The target is a Complex 1 LYR protein domain-containing protein from Tylenchina.

Target sequence: MANRSTWISLYKELRRTANQFPQYNYREFAGRRIRDYFEANKSVTNQDQQKALYKEAVESLEKLKRQVVVSKQYPYRPLVIEQPKPASL

Starting minibinder sequence: MSEADKELIDYAEKHFGPENAELAREVAEKNGDDSVESIHLLMEMVGPDSEEAKREIKEVLEEMIEEAQ

Predicted starting complex, target first:
Amino acid sequence: MANRSTWISLYKELRRTANQFPQYNYREFAGRRIRDYFEANKSVTNQDQQKALYKEAVESLEKLKRQVVVSKQYPYRPLVIEQPKPASL
Amino acid sequence: MSEADKELIDYAEKHFGPENAELAREVAEKNGDDSVESIHLLMEMVGPDSEEAKREIKEVLEEMIEEAQ
């Protein structure tokens, strides 16, 4: 129960934060990042690894909130954040 | 309708009740596949074990529908 409620709260806050970006492409990137974190957790059965993934997701949420603040101050500036590595060069 | 849409709706109908299934259908109509897949993953992680879980998922689905407006 506590773990379920914790993941639901995290998911809600990640979505709410992602939707605050003024730019459509930033909202899409944030949405894909949320999916990637939850997909990674689905494959993990080790309790210690699950706790580490949750902590990483919370840290990513805090980073995302800071990026939203920056994006509202400088809406035409590209975010300097992690992006998935391109499949081809 | 994508395969992700069908999987979400079917899972909600089987495990989260008819109200959540109808909401899942609307989410699938109004959201892209990344959002659909992410809520499906959340539902699997939460599980359908209680009325509290079903109520909490209902709230998420309702928010997703509102956000897609």
């Amino acid at each position: 129960m506590a773990n379920r409620s914790t993941w639901i709260s995290l998911y809600k806050e990640l979505r709410r934060t992602a939707n605050q970006f003024p730019q459509y492409n930033y909202r899409e990137f944030a949405g894909r990042r949320i999916r990637d974190y939850f997909e990674a957790n689905k494959s993990v059965t080790n309790q210690d690894q699950q706790k580490a993934l949750y902590k990483e997701a919370v840290e990513s949420l805090e980073k995302l909130k800071r990026q939203v603040v920056v994006s509202k101050q400088y809406p035409y500036r590209p975010l300097v954040i992690e992006q998935p590595k391109p499949a081809s060069l | 309708m994508s395969e992700a849409d069908k999987e979400l709706i079917d899972y909600a109908e089987k495990h989260f009740g008819p109200e959540n299934a109808e909401l899942a259908r609307e989410v699938a109509e109004k959201n892209g596949d990344d959002s659909v897949e992410s809520i499906h993953l959340l539902m699997e992680m939460v599980g359908p074990d209680s009325e509290e879980a079903k109520r909490e998922i209902k709230e998420v689905l309702e928010e997703m529908i509102e956000e897609a407006q």

All structures and binding outcomes here are computed predictions, with no measured affinity behind them.

The first design makes the substitution D34H in binder helix 3, and predicted binding is improved. The aspartate forms salt bridges with target R32 and R35, whereas the histidine hydrogen bonds to target E28 and rests against G31 and R32. Elsewhere, binder D49 loses its salt bridge to target R4. A ring that offers both packing and hydrogen bonding may suit this patch better than charge alone. This design becomes the template, the best so far and the base for further substitutions.

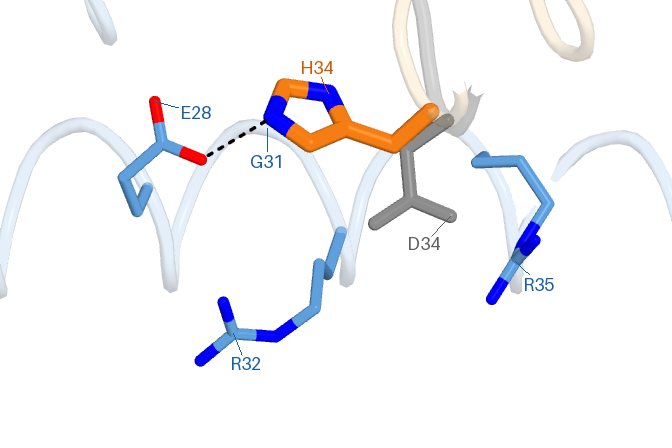
D34H beside target E28, G31, R32 and R35, with the old side chain in gray, the new one in orange and target residues in blue. The close-ups each come from a single predicted structure, whose polar contacts are dashed; the description keeps to bonds found in a majority of the models.

With I57N, in helix 4, the binder is far less likely to bind, by the model. I57 has no consistent contact with the target in the template, yet the asparagine design cannot be placed reliably, so lost contacts do not explain the result. A polar amide here may disturb the binder's own hydrophobic packing. I57 stays.

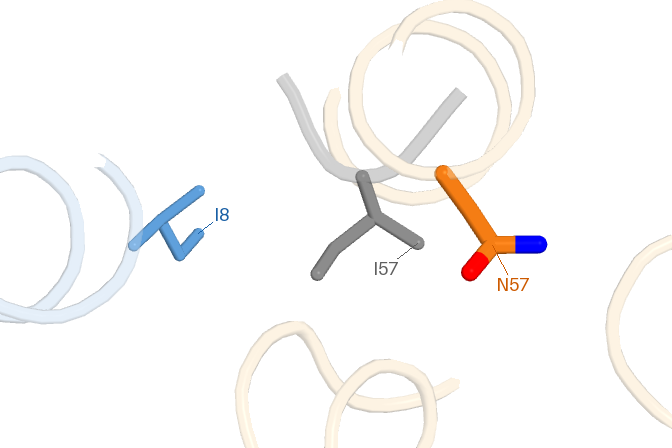
Binder substitution I57N, shown with target I8.

M64D, also in helix 4, sharply reduces predicted binding. The methionine lies against target R15, and with aspartate no dependable complex emerges. An acid could in principle pair with that arginine, but the short side chain probably cannot replace methionine's long nonpolar surface. The template keeps M64.

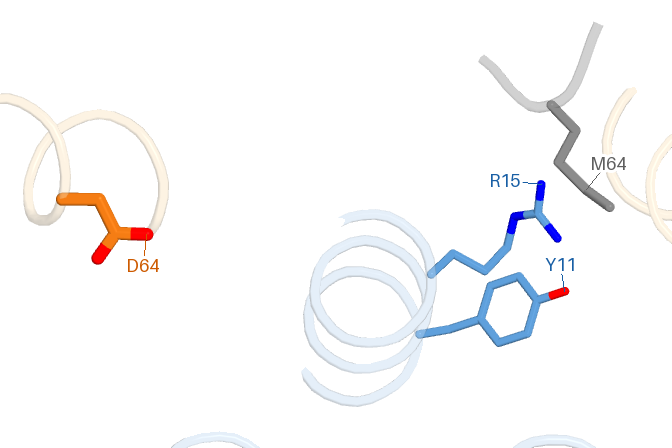
M64D laid onto the template's pose, with target Y11 and R15.

Predicted binding is essentially unchanged by E52D in helix 4. The glutamate only grazes target S5, and the shorter aspartate only grazes target R4, which suggests a peripheral position. Binder S35 also loses its hydrogen bond to target R15, at no evident cost. The substitution is not carried forward.

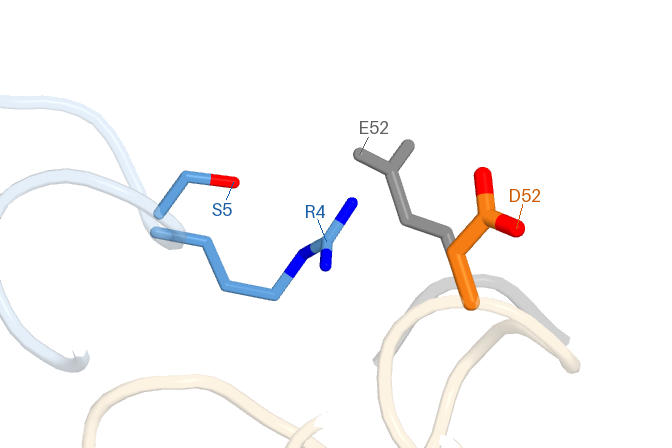
E52D near target R4 and S5.

L42W in helix 3 gives a design whose predicted binding is greatly reduced. The leucine nestles among target I8, Y11 and F38, while the tryptophan design has no convincing bound arrangement. This hydrophobic patch seems to fit leucine's shape closely, leaving little room for an indole. L42 is retained.

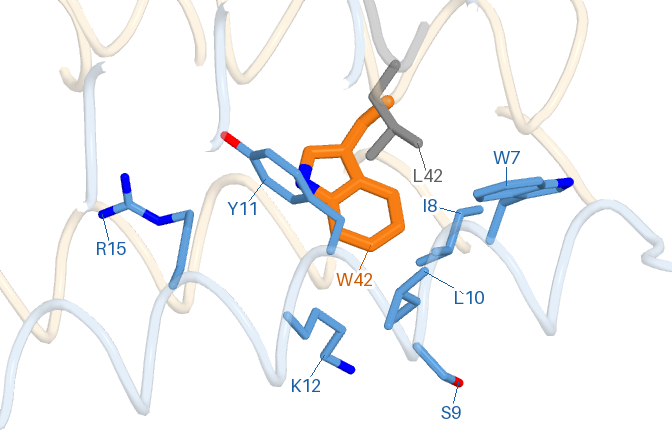
L42W overlaid on the template's pose, among target residues including W7, I8, Y11 and K12.

S38P, a turn earlier in the same helix, makes the design less likely to bind, by the model. The serine hydrogen bonds to target Y11 and touches both Y11 and R35. Proline keeps that packing and adds target I34, but loses the hydrogen bond. Binder H34 also comes away from target E28, G31 and R32, while binder D33 meets target Y24 and binder E63 and E67 gain salt bridges to target K12 and R16, respectively. The missing hydroxyl and proline's strain on a helix plausibly outweigh these gains, and the template stands.

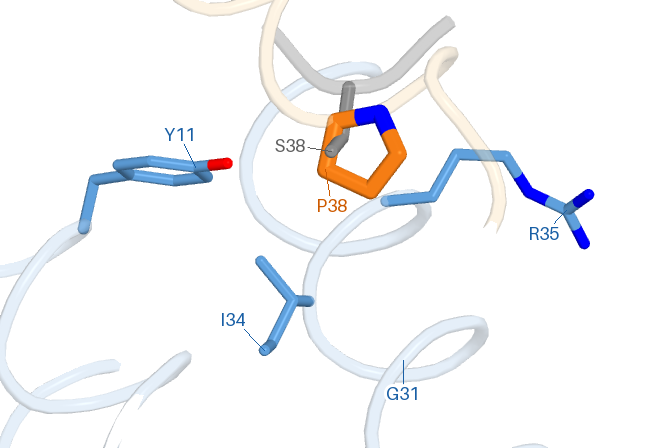
S38P with target Y11, G31, I34 and R35.

Predicted binding falls steeply with V46W, near the end of helix 3. The valine sits against target R4 and I8, and its backbone hydrogen bonds to R4. With tryptophan the model cannot settle on a complex, perhaps because so large a ring prevents the close approach that a backbone hydrogen bond requires. V46 remains.

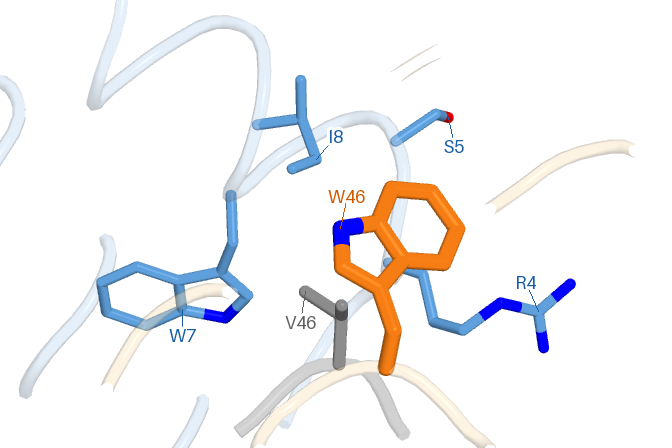
V46W alongside target R4, S5, W7 and I8.

S38G in helix 3 reduces predicted binding. In place of serine's hydrogen bond to target Y11 and its packing with Y11 and R35, glycine makes only faint contact with Y11. The bond from binder H34 to target E28 goes too. Glycine and proline both lack a hydroxyl and both are poor helix formers, so either property could account for their results. The template keeps its serine.

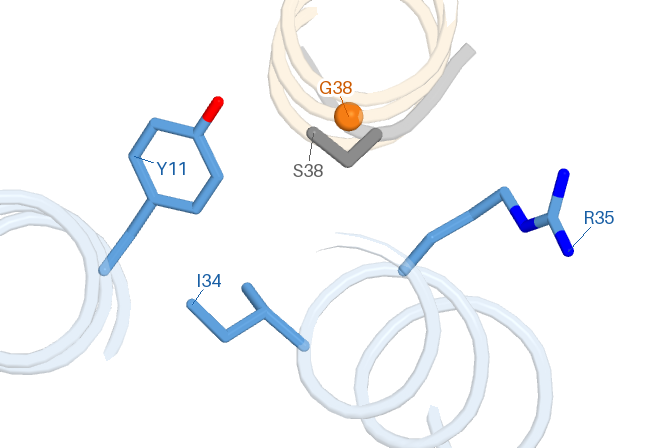
S38G, shown with target Y11, I34 and R35.

The charge reversal E37K in helix 3 leaves predicted binding about the same. The glutamate's salt bridge to target R35 gives way to a lysine that still lies against the arginine, despite their like charges. Binder H34 trades its hydrogen bond to target E28 for one to R35, and binder A53 gains contact with target R4. Either the salt bridge contributes little or these adjustments make up for it. E37K is not adopted.

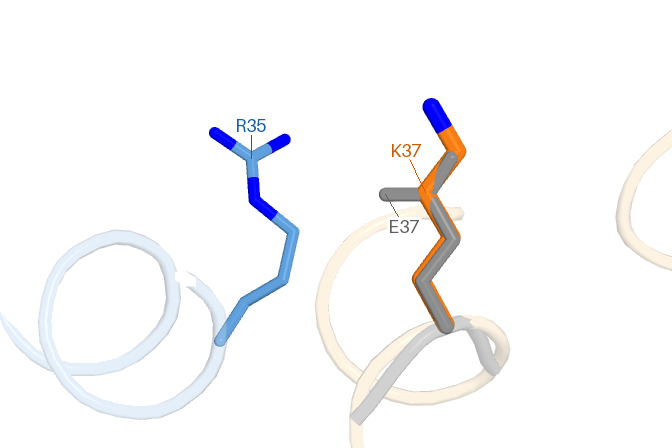
E37K next to target R35.

By the model, L42M in helix 3 is much less likely to bind than the template. Methionine keeps leucine's contacts with target I8, Y11 and F38 and even reaches W7, so the contacts alone do not explain the drop. Together with the tryptophan result, this suggests that the site favors leucine's compact, branched shape, and that being hydrophobic is not enough. L42 stays.

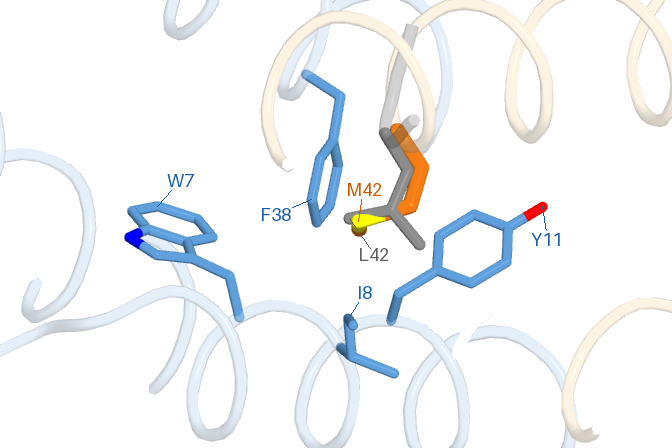
L42M among target W7, I8, Y11 and F38.

For M64W in helix 4, predicted binding is strongly reduced. Where methionine gives a complex in which it leans on target R15, tryptophan leaves the binder's placement uncertain. Since a small acid and a large aromatic both fare poorly, the position appears to need a slender, flexible, nonpolar chain. The substitution is dropped.

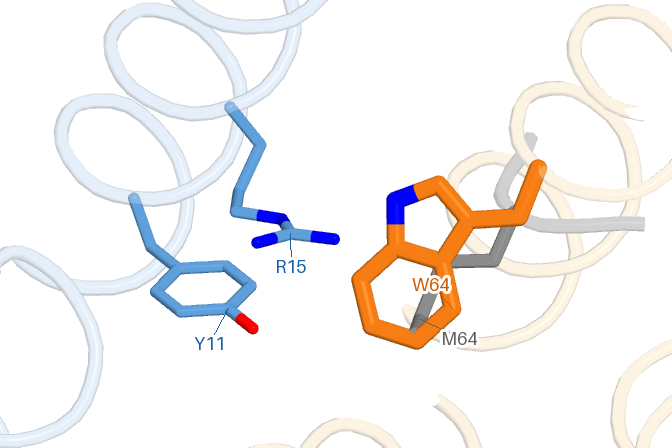
M64W beside target Y11 and R15.

A design with E52Q in helix 4 is about as likely to bind as the template, by the model. The glutamate's glancing contact with target S5 is replaced by no lasting contact, and binder H34 loses its hydrogen bond to target E28. Neither shortening this side chain nor removing its charge matters much, as expected at the rim of an interface. The template keeps E52.

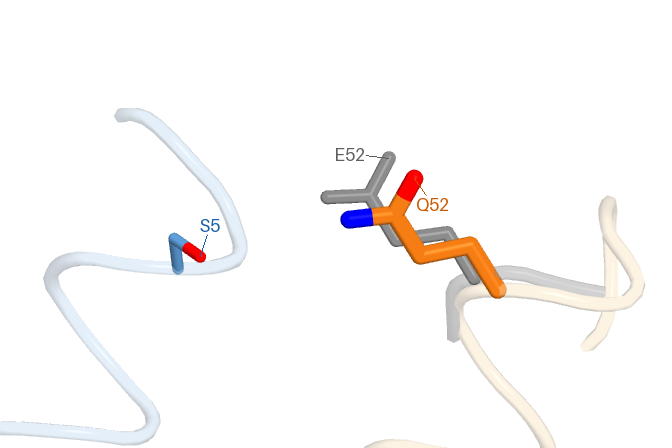
E52Q, shown with target S5.

I39V trims a carbon from a side chain in helix 3, and predicted binding is reduced. Both residues press against target Y11 and hydrogen bond to it through the backbone, and binder E63 gains a salt bridge to target K12. These contacts give no reason for the decline. The extra carbon may help fill space against Y11 or within the binder. I39 is kept.

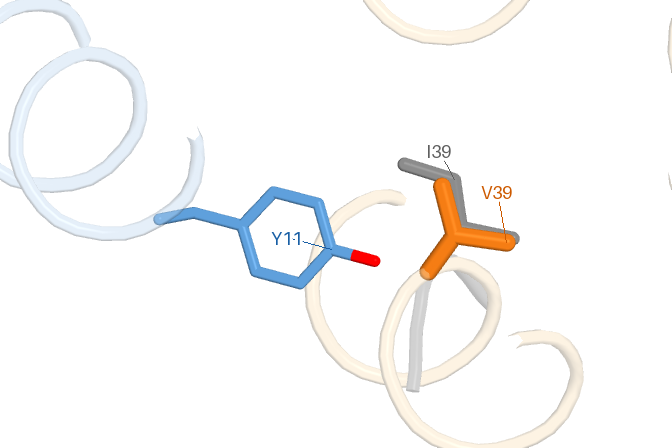
I39V next to target Y11.

V60Y in helix 4 brings a large reduction in predicted binding. The valine tucks against target Y11 and K12, but no trustworthy complex is found for the tyrosine design. The likely cause is crowding, with a long aromatic side chain in a space suited to a small branched one. The template is left as it is.

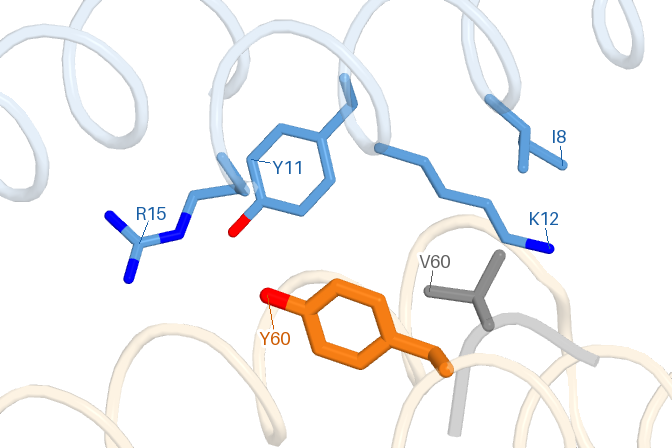
V60Y with target I8, Y11, K12 and R15.

With A53I in helix 4, predicted binding is greatly improved. The alanine scarcely reaches target R4, whereas isoleucine packs against both R4 and I8. Nearby, binder loop residue D49 gains packing and a salt bridge with target R4, and binder I57 now contacts target I8. The larger aliphatic side chain seems to fill a gap and help its neighbors engage. This design, carrying D34H and A53I, becomes the template.

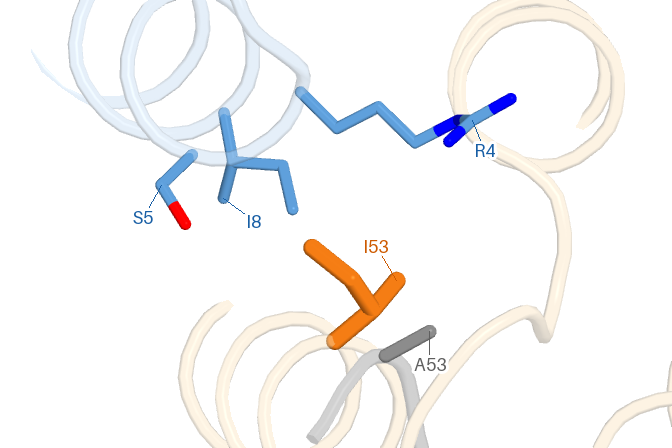
A53I beside target R4, S5 and I8.

L41A in helix 3 makes the design more likely to bind, by the model. The leucine touches target F38, E39 and K42; alanine keeps F38 and E39 but no longer reaches K42. That lysine instead packs with binder E44 and M45 and forms a salt bridge to E44. Removing bulk may let it settle against more suitable partners. L41A joins the template.

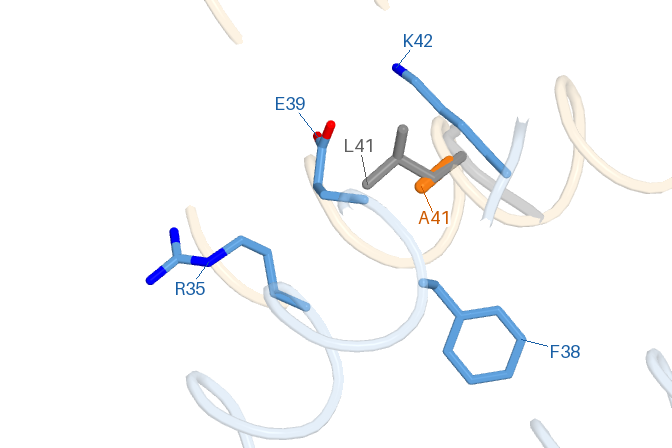
L41A with target R35, F38, E39 and K42.

Predicted binding holds roughly steady with I57V in helix 4. In the current template the isoleucine rests on target I8, which the shorter valine only brushes, so that contact appears to add little. Set beside the asparagine result on an earlier template, this suggests that nonpolar character matters more here than reach. I57V is not carried forward.

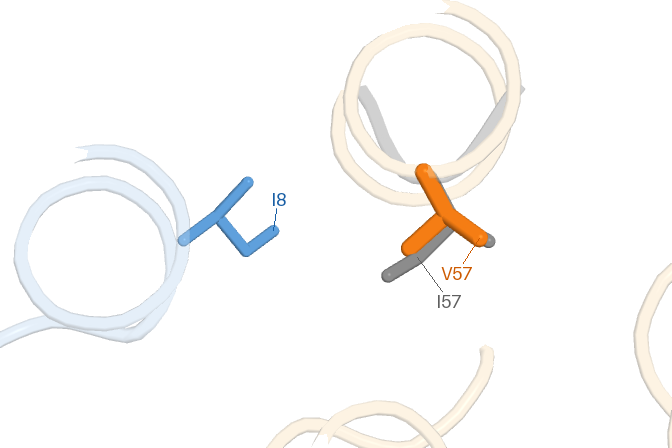
I57V near target I8.

The best design overall combines D34H, L41A and A53I. By the model it is far more likely to bind than the starting design, and its interface is predicted with confidence.

Final sequence: MSEADKELIDYAEKHFGPENAELAREVAEKNGDHSVESIHALMEMVGPDSEEIKREIKEVLEEMIEEAQ

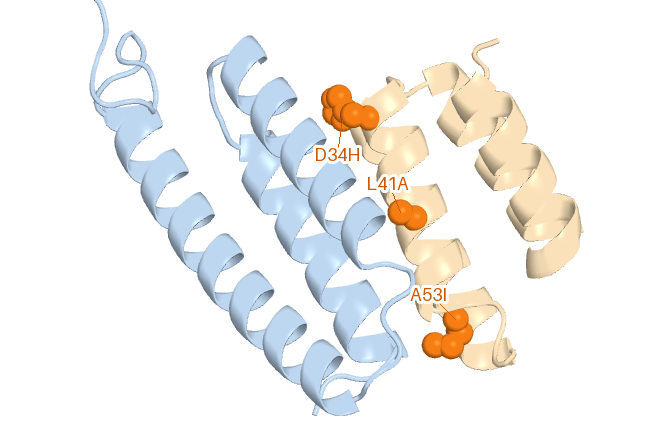
The whole final complex, with the target in pale blue, the binder in pale orange and the side chains from D34H, L41A and A53I as orange spheres.

The predictions favor a binder whose helices 3 and 4 cover target I8, Y11 and F38 with closely fitted aliphatic side chains. On the binder, that means leucine at 42, isoleucine at 39, and residues as small as valine at 46 and 60. Isoleucine at 53, reaching target R4 and I8, gives the largest predicted gain. Binder position 57 accepts isoleucine or valine, and 64 favors methionine lying along target R15.

Around this core, the model prefers binder H34 against target E28, G31 and R32, binder S38 hydrogen bonded to target Y11, and a small residue at 41 that leaves target K42 to binder E44 and M45. Binder E44, D49, E63 and E67 pair with target K42, R4, R16 and R15, respectively, though no design tests these acids directly. Charge appears to matter little at binder positions 37 and 52.

The predictions argue most strongly against large aromatics at binder positions 42, 46, 60 and 64, methionine at 42, asparagine at 57 and aspartate at 64. They also disfavor, less severely, proline or glycine at 38 and valine at 39.